# What Does This YbaB/EbfC-Family Protein Want from a Helical Binder?

The target is a nucleoid-associated protein of the YbaB/EbfC family, from an unclassified Spirochaetota bacterium.

Target sequence: MKMNPLDLLKNLNIEELKKKSDEMVSRLKEITVTGEAGSGFVKVTINGEFTIISIEYEDNDFIRNDIPTFRDLIILAQNDAVAKMRQEIQRKFSTNLIPGLF

Binder, starting sequence: SEREAARELIRRSSENGADPELRELARELLRLLRERGERFPLAARVGRRLFEIAAERLEAGEGVPAVRRIARRAVEVVRDA

This is the structural model for those sequences.
Amino acid sequence: MKMNPLDLLKNLNIEELKKKSDEMVSRLKEITVTGEAGSGFVKVTINGEFTIISIEYEDNDFIRNDIPTFRDLIILAQNDAVAKMRQEIQRKFSTNLIPGLF
Amino acid sequence: SEREAARELIRRSSENGADPELRELARELLRLLRERGERFPLAARVGRRLFEIAAERLEAGEGVPAVRRIARRAVEVVRDA
Repeated sequence: MKMNPLDLLKNLNIEELKKKSDEMVSRLKEITVTGEAGSGFVKVTINGEFTIISIEYEDNDFIRNDIPTFRDLIILAQNDAVAKMRQEIQRKFSTNLIPGLF
Repeated sequence: SEREAARELIRRSSENGADPELRELARELLRLLRERGERFPLAARVGRRLFEIAAERLEAGEGVPAVRRIARRAVEVVRDA
């Protein structure tokens, strides 16, 4: 017999649930990925809370003279970082969506 | 001007003695822009502009290895979108 969400909560004490939640948050903060655009022309590093840690780029004269292209490269790198982070979170947490848990 | 830059690089790729990798990169970029450009307009804009920069530098006499690097990144931006 599969337990419904309420029965699942009864089998976990509140302290155990809180401990698991704290561990999850701590693990998220420590995960980082780096997204790229143009094979590293621009790199954006984010953590598991999707906070930007750094933006790195090749310093060259055409970037300094084409701000809209530089902006677009940053956006592309950030989008890549977000996609990679979603995959990394799924991999590290081995998350299966349990019907009814949310 | 992105169409003009793309045409110029393709024209040079069709000439005898043109760098083979630049020619292949030009063809690949045009294919990718046709196939993916409407789905990924930001990547297409960046790819076209990087390719235009490569063509401009080639016209200005910059060495082929440096131009090739820029052209390859143009392709990668659109391909990896």

Every structure and every binding outcome here is computed from models, not measured, so take each one as a prediction.

## Helix 3, facing the target's helices

Does L50->S compromise binding relative to the parent sequence, which for now is the starting binder? Yes, the predicted loss is large, and the parent sequence stays. In the parent, the binder's L50, on helix 3, packs against the target's F62, a helix residue. With serine there, the model no longer settles on a trustworthy arrangement, so there are no new contacts to compare. A likely reason is that a small polar side chain gives an aromatic ring much less greasy surface to rest on.

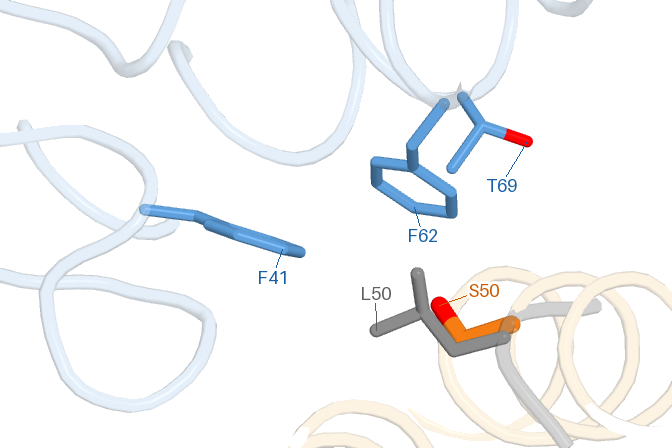
Close-up of L50->S, with the old side chain in gray, the new one in orange and target residues F41, F62 and T69 in blue. The close-ups each come from a single predicted structure, whose polar contacts are dashed; only those that persist from model to model count as bonds in the text.

Suppose a colleague thinks the R45->D variant binds the target more poorly than the parent sequence. Is that so? Your colleague is right: the predicted drop is large, and the edit is not kept. The binder's R45 forms a salt bridge with the target's D72, although the target's R71, of like charge, is also close. The variant gives no dependable pose. The probable trouble is charge: aspartate cannot pair with D72 as arginine does, and would tend to repel it.

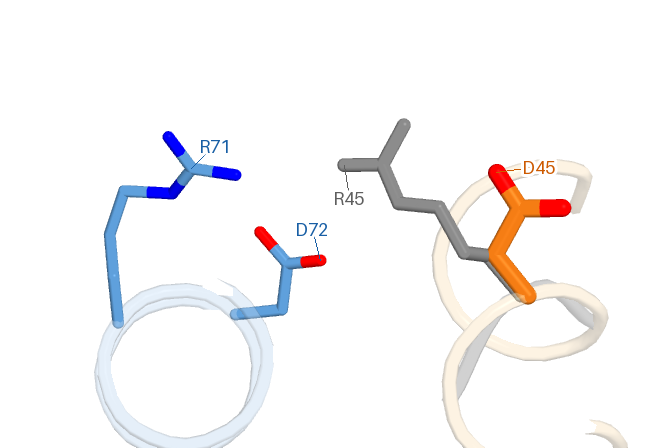
Close-up of R45->D, the variant laid onto the earlier design's pose, with target residues R71 and D72.

In which direction does V46->Y + E76->T shift affinity? Downward, and by a large predicted margin, so the parent sequence is unchanged. V46, on helix 3, packs on the target's D72, L73 and L76, while E76, on helix 4, hydrogen-bonds to the target's S39. Neither new residue can be placed with confidence. Tyrosine may be too bulky for the spot valine fills, but the two edits arrive together, so the blame cannot be divided.

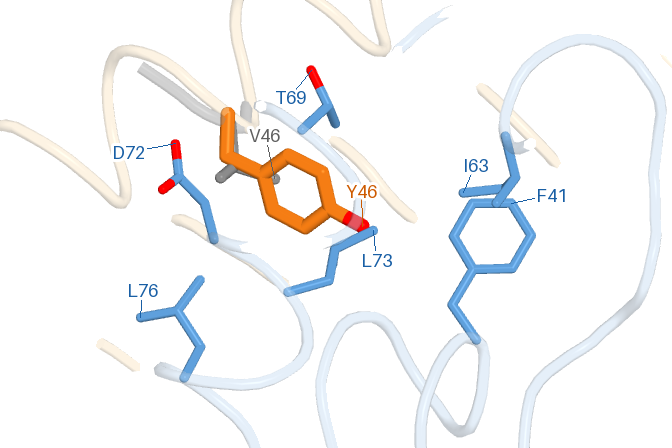
Close-up of V46->Y, the variant laid onto the earlier design's pose, with target residues F41, I63, T69, D72, L73 and L76.

What is the verdict on V46->I, at the same position but with a smaller change? Indifferent: predicted binding is about the same, and the parent sequence stays. I46 packs on the same three target residues, D72, L73 and L76. Around it, the binder's I70 picks up F62, and E76 trades its hydrogen bond to S39 for packing on G38 and S39, while R73 leaves G38. Isoleucine is only slightly larger than valine and just as greasy, which probably explains the tie.

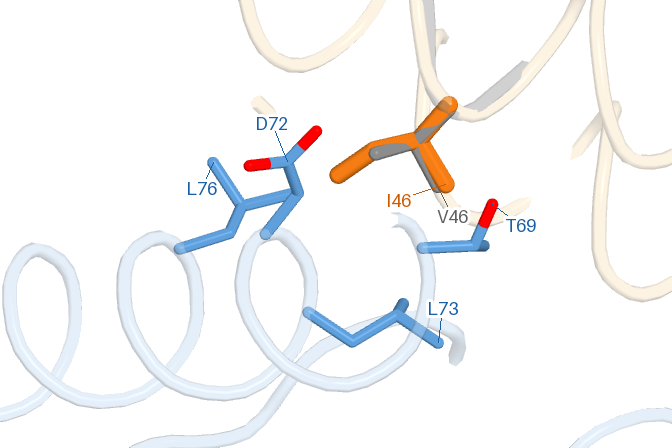
Close-up of V46->I, with target residues T69, D72, L73 and L76.

Does R49->N compromise binding? Yes, plainly, by the prediction, and the edit is dropped. The binder's R49 does two jobs on helix 3: it forms a salt bridge with the target's D66, in a loop, and packs on T69, in a helix. No reliable contacts can be read for N49. Asparagine is polar but shorter and uncharged, so it presumably cannot replace the salt bridge.

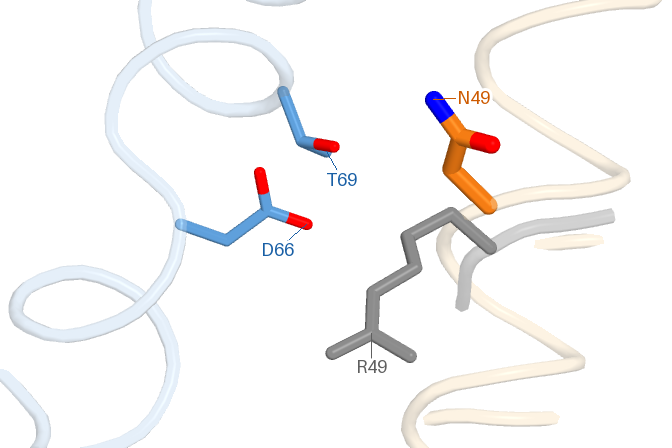
Close-up of R49->N, with target residues D66 and T69.

## Helix 4, facing the loop at G38 and S39

Would you agree with someone who expects E76->L + V77->K to bind more weakly than the parent sequence? You should: predicted binding falls far, and neither edit is kept. In the parent, E76 hydrogen-bonds to the target's S39, and its neighbor V77 makes only marginal contact with G38, L73 and L76. The variant has no confident placement for either residue. Leucine cannot make a side-chain hydrogen bond, which may well matter, but the lysine came along too and could share the fault.

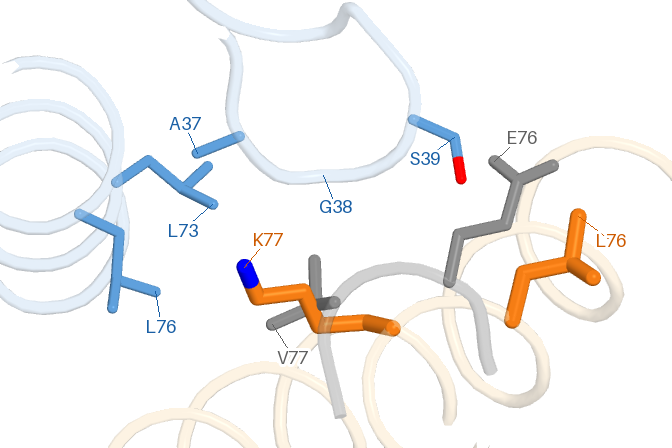
Close-up of E76->L + V77->K, with target residues A37, G38, S39, L73 and L76.

Which way does R69->K + R73->N move affinity? Neither way; it is predicted to be about the same, and the parent sequence stands. Both arginines sit on helix 4 and form salt bridges with the target's E58. K69 keeps its bridge, as another positive side chain can. N73 gives its bridge up but still packs on G38 and F41. One positive partner for E58 seems to be enough in this pairing.

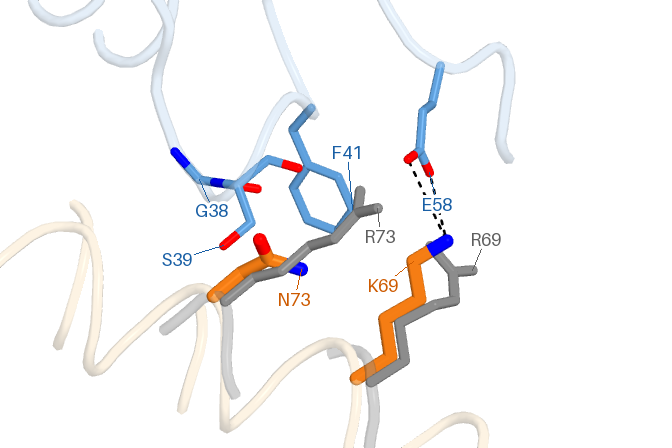
Close-up of R69->K + R73->N, with target residues G38, S39, F41 and E58.

## Between the two helices

How should we judge A43->V, back on helix 3? As neutral: no real change is predicted, and alanine stays. A43 only grazes the target's L76, whereas V43 packs on it properly. Elsewhere, L50 gains T69, I53 gains D66 and R57 gains F62, while R73 loses G38. Several added contacts, yet no predicted gain: the contacts alone don't explain why.

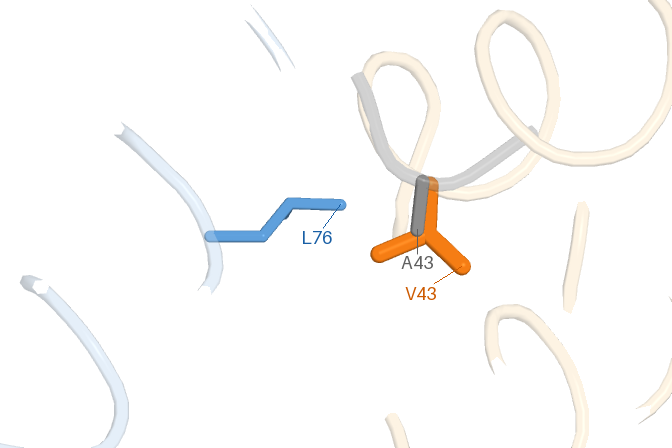
Close-up of A43->V, with target residue L76.

Does R49->L + I70->A weaken the binder? Yes, heavily, according to the prediction, and the parent sequence remains. R49 again loses its chance of a salt bridge with the target's D66, this time to a greasy side chain. I70, on helix 4, had no steady target contact to lose. The model offers no firm pose for the variant. The missing charge at 49 is the likelier culprit, though this pair cannot prove it.

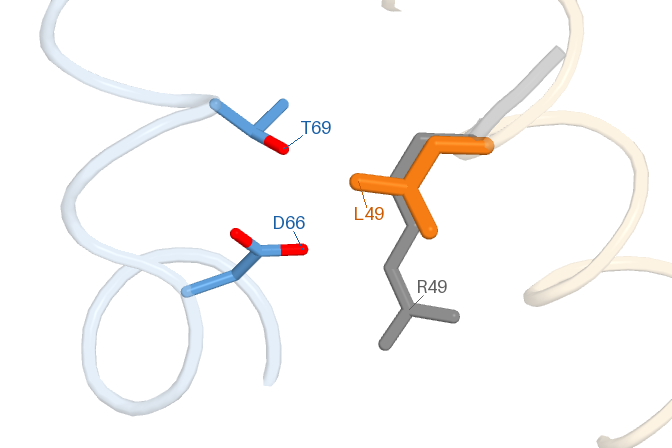
Close-up of R49->L from the R49->L + I70->A variant, laid onto the earlier design's pose, with target residues D66 and T69.

Is it true that the R69->I variant binds the target more poorly? No, binding is predicted to be comparable, and the parent sequence is kept. The salt bridge between R69 and the target's E58 disappears, and I69 finds no steady contact of its own. R57 meanwhile gains packing on F62. Perhaps the loss is tolerated because R73 can still pair with E58.

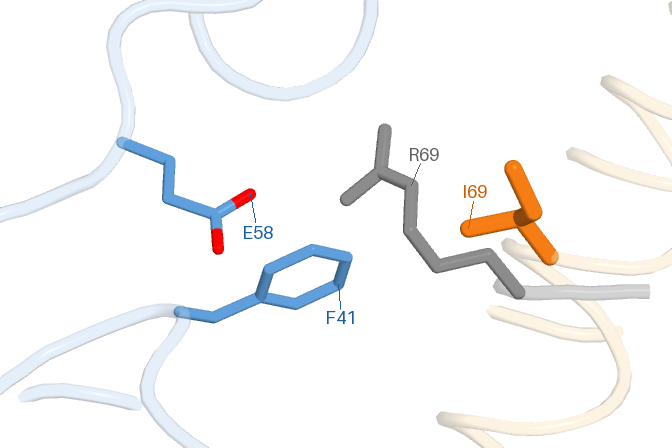
Close-up of R69->I, with target residues F41 and E58.

Predict the direction for L42->Y, on helix 3. Downward: affinity is expected to drop a great deal, and leucine stays. L42 packs on the target's D72, I75 and L76. Y42 leaves the model without a confident pose. Tyrosine is larger and carries a polar hydroxyl, so it may simply not fit where leucine did.

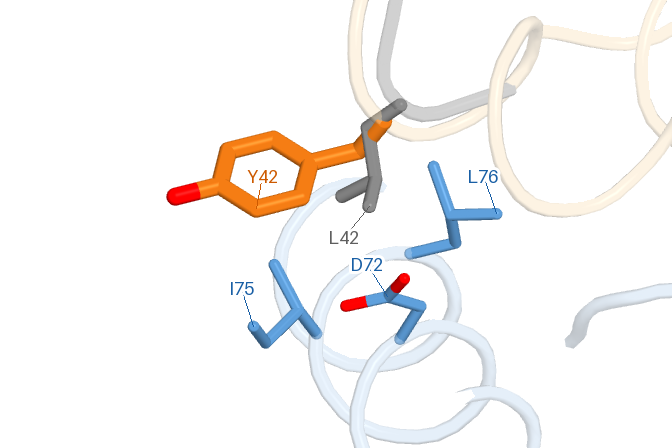
Close-up of L42->Y, with target residues D72, I75 and L76.

And R49->A, which trims the side chain almost to nothing? The verdict is unfavorable, with a large predicted loss, so arginine is retained. Here the edit stands alone. Alanine has neither the charge to pair with the target's D66 nor much surface to lay on T69, and no confident pose emerges. Asparagine, leucine and alanine have now all fared worse at this position, which fits a need for arginine's charge.

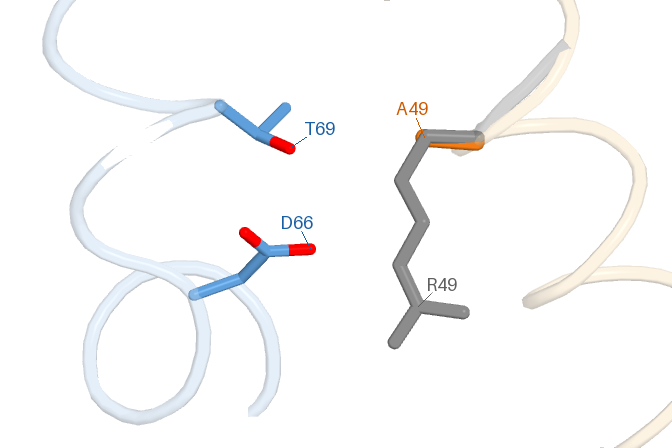
Close-up of R49->A, the variant laid onto the earlier design's pose, with target residues D66 and T69.

## The far end of helix 4

Does R73->V + D80->E cost the binder anything? On the contrary, it is predicted to be far stronger, and both edits carry forward into a new parent sequence. V73 gives up the salt bridge with the target's E58 and the packing on G38, but keeps F41. D80 had no steady contact; E80 hydrogen-bonds to S39 and to the backbone of G38 and S39. L50, I53 and R57 also gain packing, on T69, D66 and F62 respectively. Glutamate's longer side chain may be what brings its acid within range, but the pair was tried only together, so the credit stays shared.

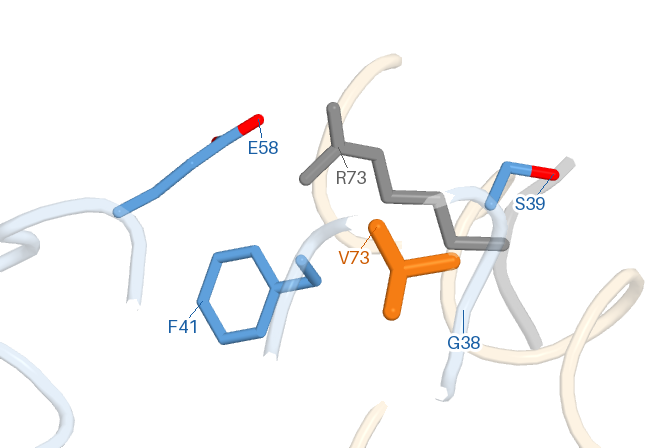
Close-up of R73->V from the R73->V + D80->E variant, with target residues G38, S39, F41 and E58.

A colleague suspects that I70->F weakens this new parent sequence. Do you share the worry? There is no need: the variant is predicted to bind more strongly, a plain gain, and F70 is carried forward. I70 packed on the target's F62 alone. F70 reaches F41, N60, F62 and I63. Nearby, the binder's E62 and A66 now pack on F62, while L50 moves from F62 to L73, and R45 is no longer close to R71. A large aromatic side chain probably suits this greasy, aromatic patch.

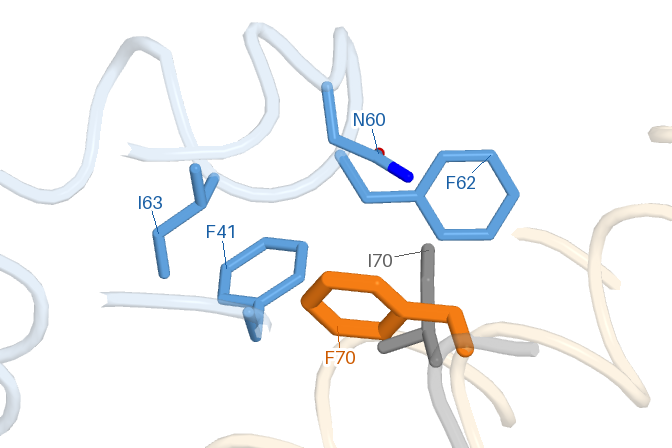
Close-up of I70->F, with target residues F41, N60, F62 and I63.

## Helix 3 and the loop before helix 4

Up or down for V46->T, tried on the parent sequence that now holds V73, E80 and F70? Neither; affinity is predicted to be about the same, and valine stays. T46 still packs on the target's L73 and L76 but lets go of D72. Threonine is close to valine in size, which may be why its extra polarity does little harm.

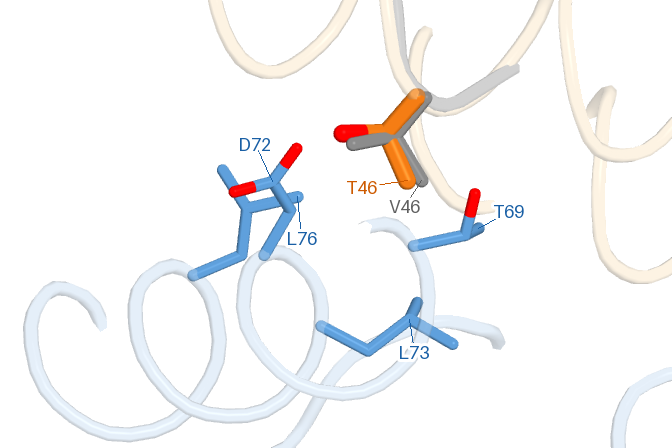
Close-up of V46->T, with target residues T69, D72, L73 and L76.

What if the same edit comes with a change in the loop, as V46->T + G63->D? Indifferent again: no real change is predicted, and neither edit is adopted. T46 makes the same contacts as before. G63 had no steady contact with the target, and D63 has none either, so it is no surprise that the loop edit adds nothing visible.

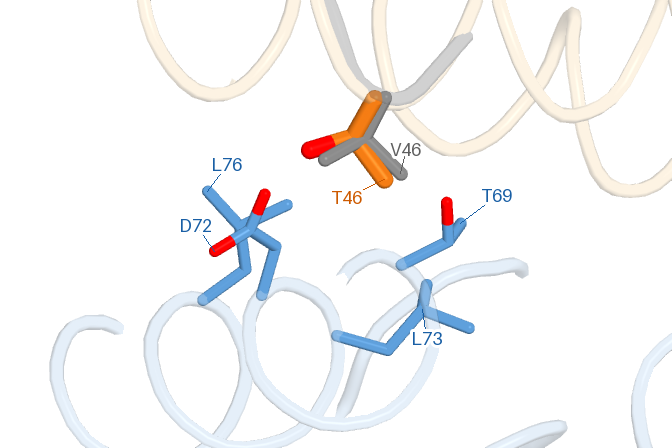
Close-up of V46->T from the V46->T + G63->D variant, with target residues T69, D72, L73 and L76.

The best design overall is therefore the starting binder with R73->V + D80->E + I70->F, predicted to bind far better than the start.

Final binder sequence: SEREAARELIRRSSENGADPELRELARELLRLLRERGERFPLAARVGRRLFEIAAERLEAGEGVPAVRRFARVAVEVVREA

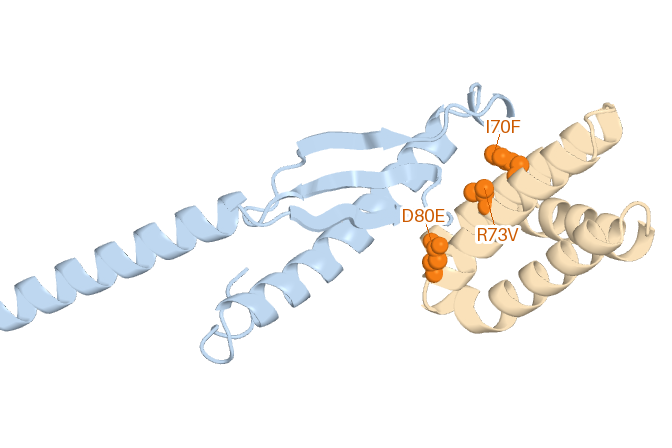
The whole final complex, with the target in pale blue, the binder in pale orange and the side chains that differ from the start as orange spheres.

## What this target wants from a binder

The predictions favor a helix 3 that alternates grease and charge. Position 42 wants leucine against D72, I75 and L76, and tyrosine should be avoided. Position 50 wants a greasy side chain, not serine. Position 46 accepts valine, isoleucine or threonine; tyrosine is suspect, though it was tried only alongside an edit at 76. Position 43 tolerates alanine or valine.

Charge matters at two places on that helix. Position 45 should stay positive to face D72, and an acid there is to be avoided. Position 49 should stay arginine for D66 and T69, since no replacement held up. R57 and I53 also touch the target, at D61 and around F62 and D66, but neither was ever varied.

On helix 4, position 70 favors a large aromatic among F41, N60, F62 and I63. Valine at 73 and glutamate at 80 are favored as a pair, one on F41, the other bonding to the loop at G38 and S39. Keeping glutamate at 76 is prudent, though both edits there came with partners. Position 69 is forgiving: its salt bridge with E58 looked dispensable when R73 was present, and was not retested once valine took over there.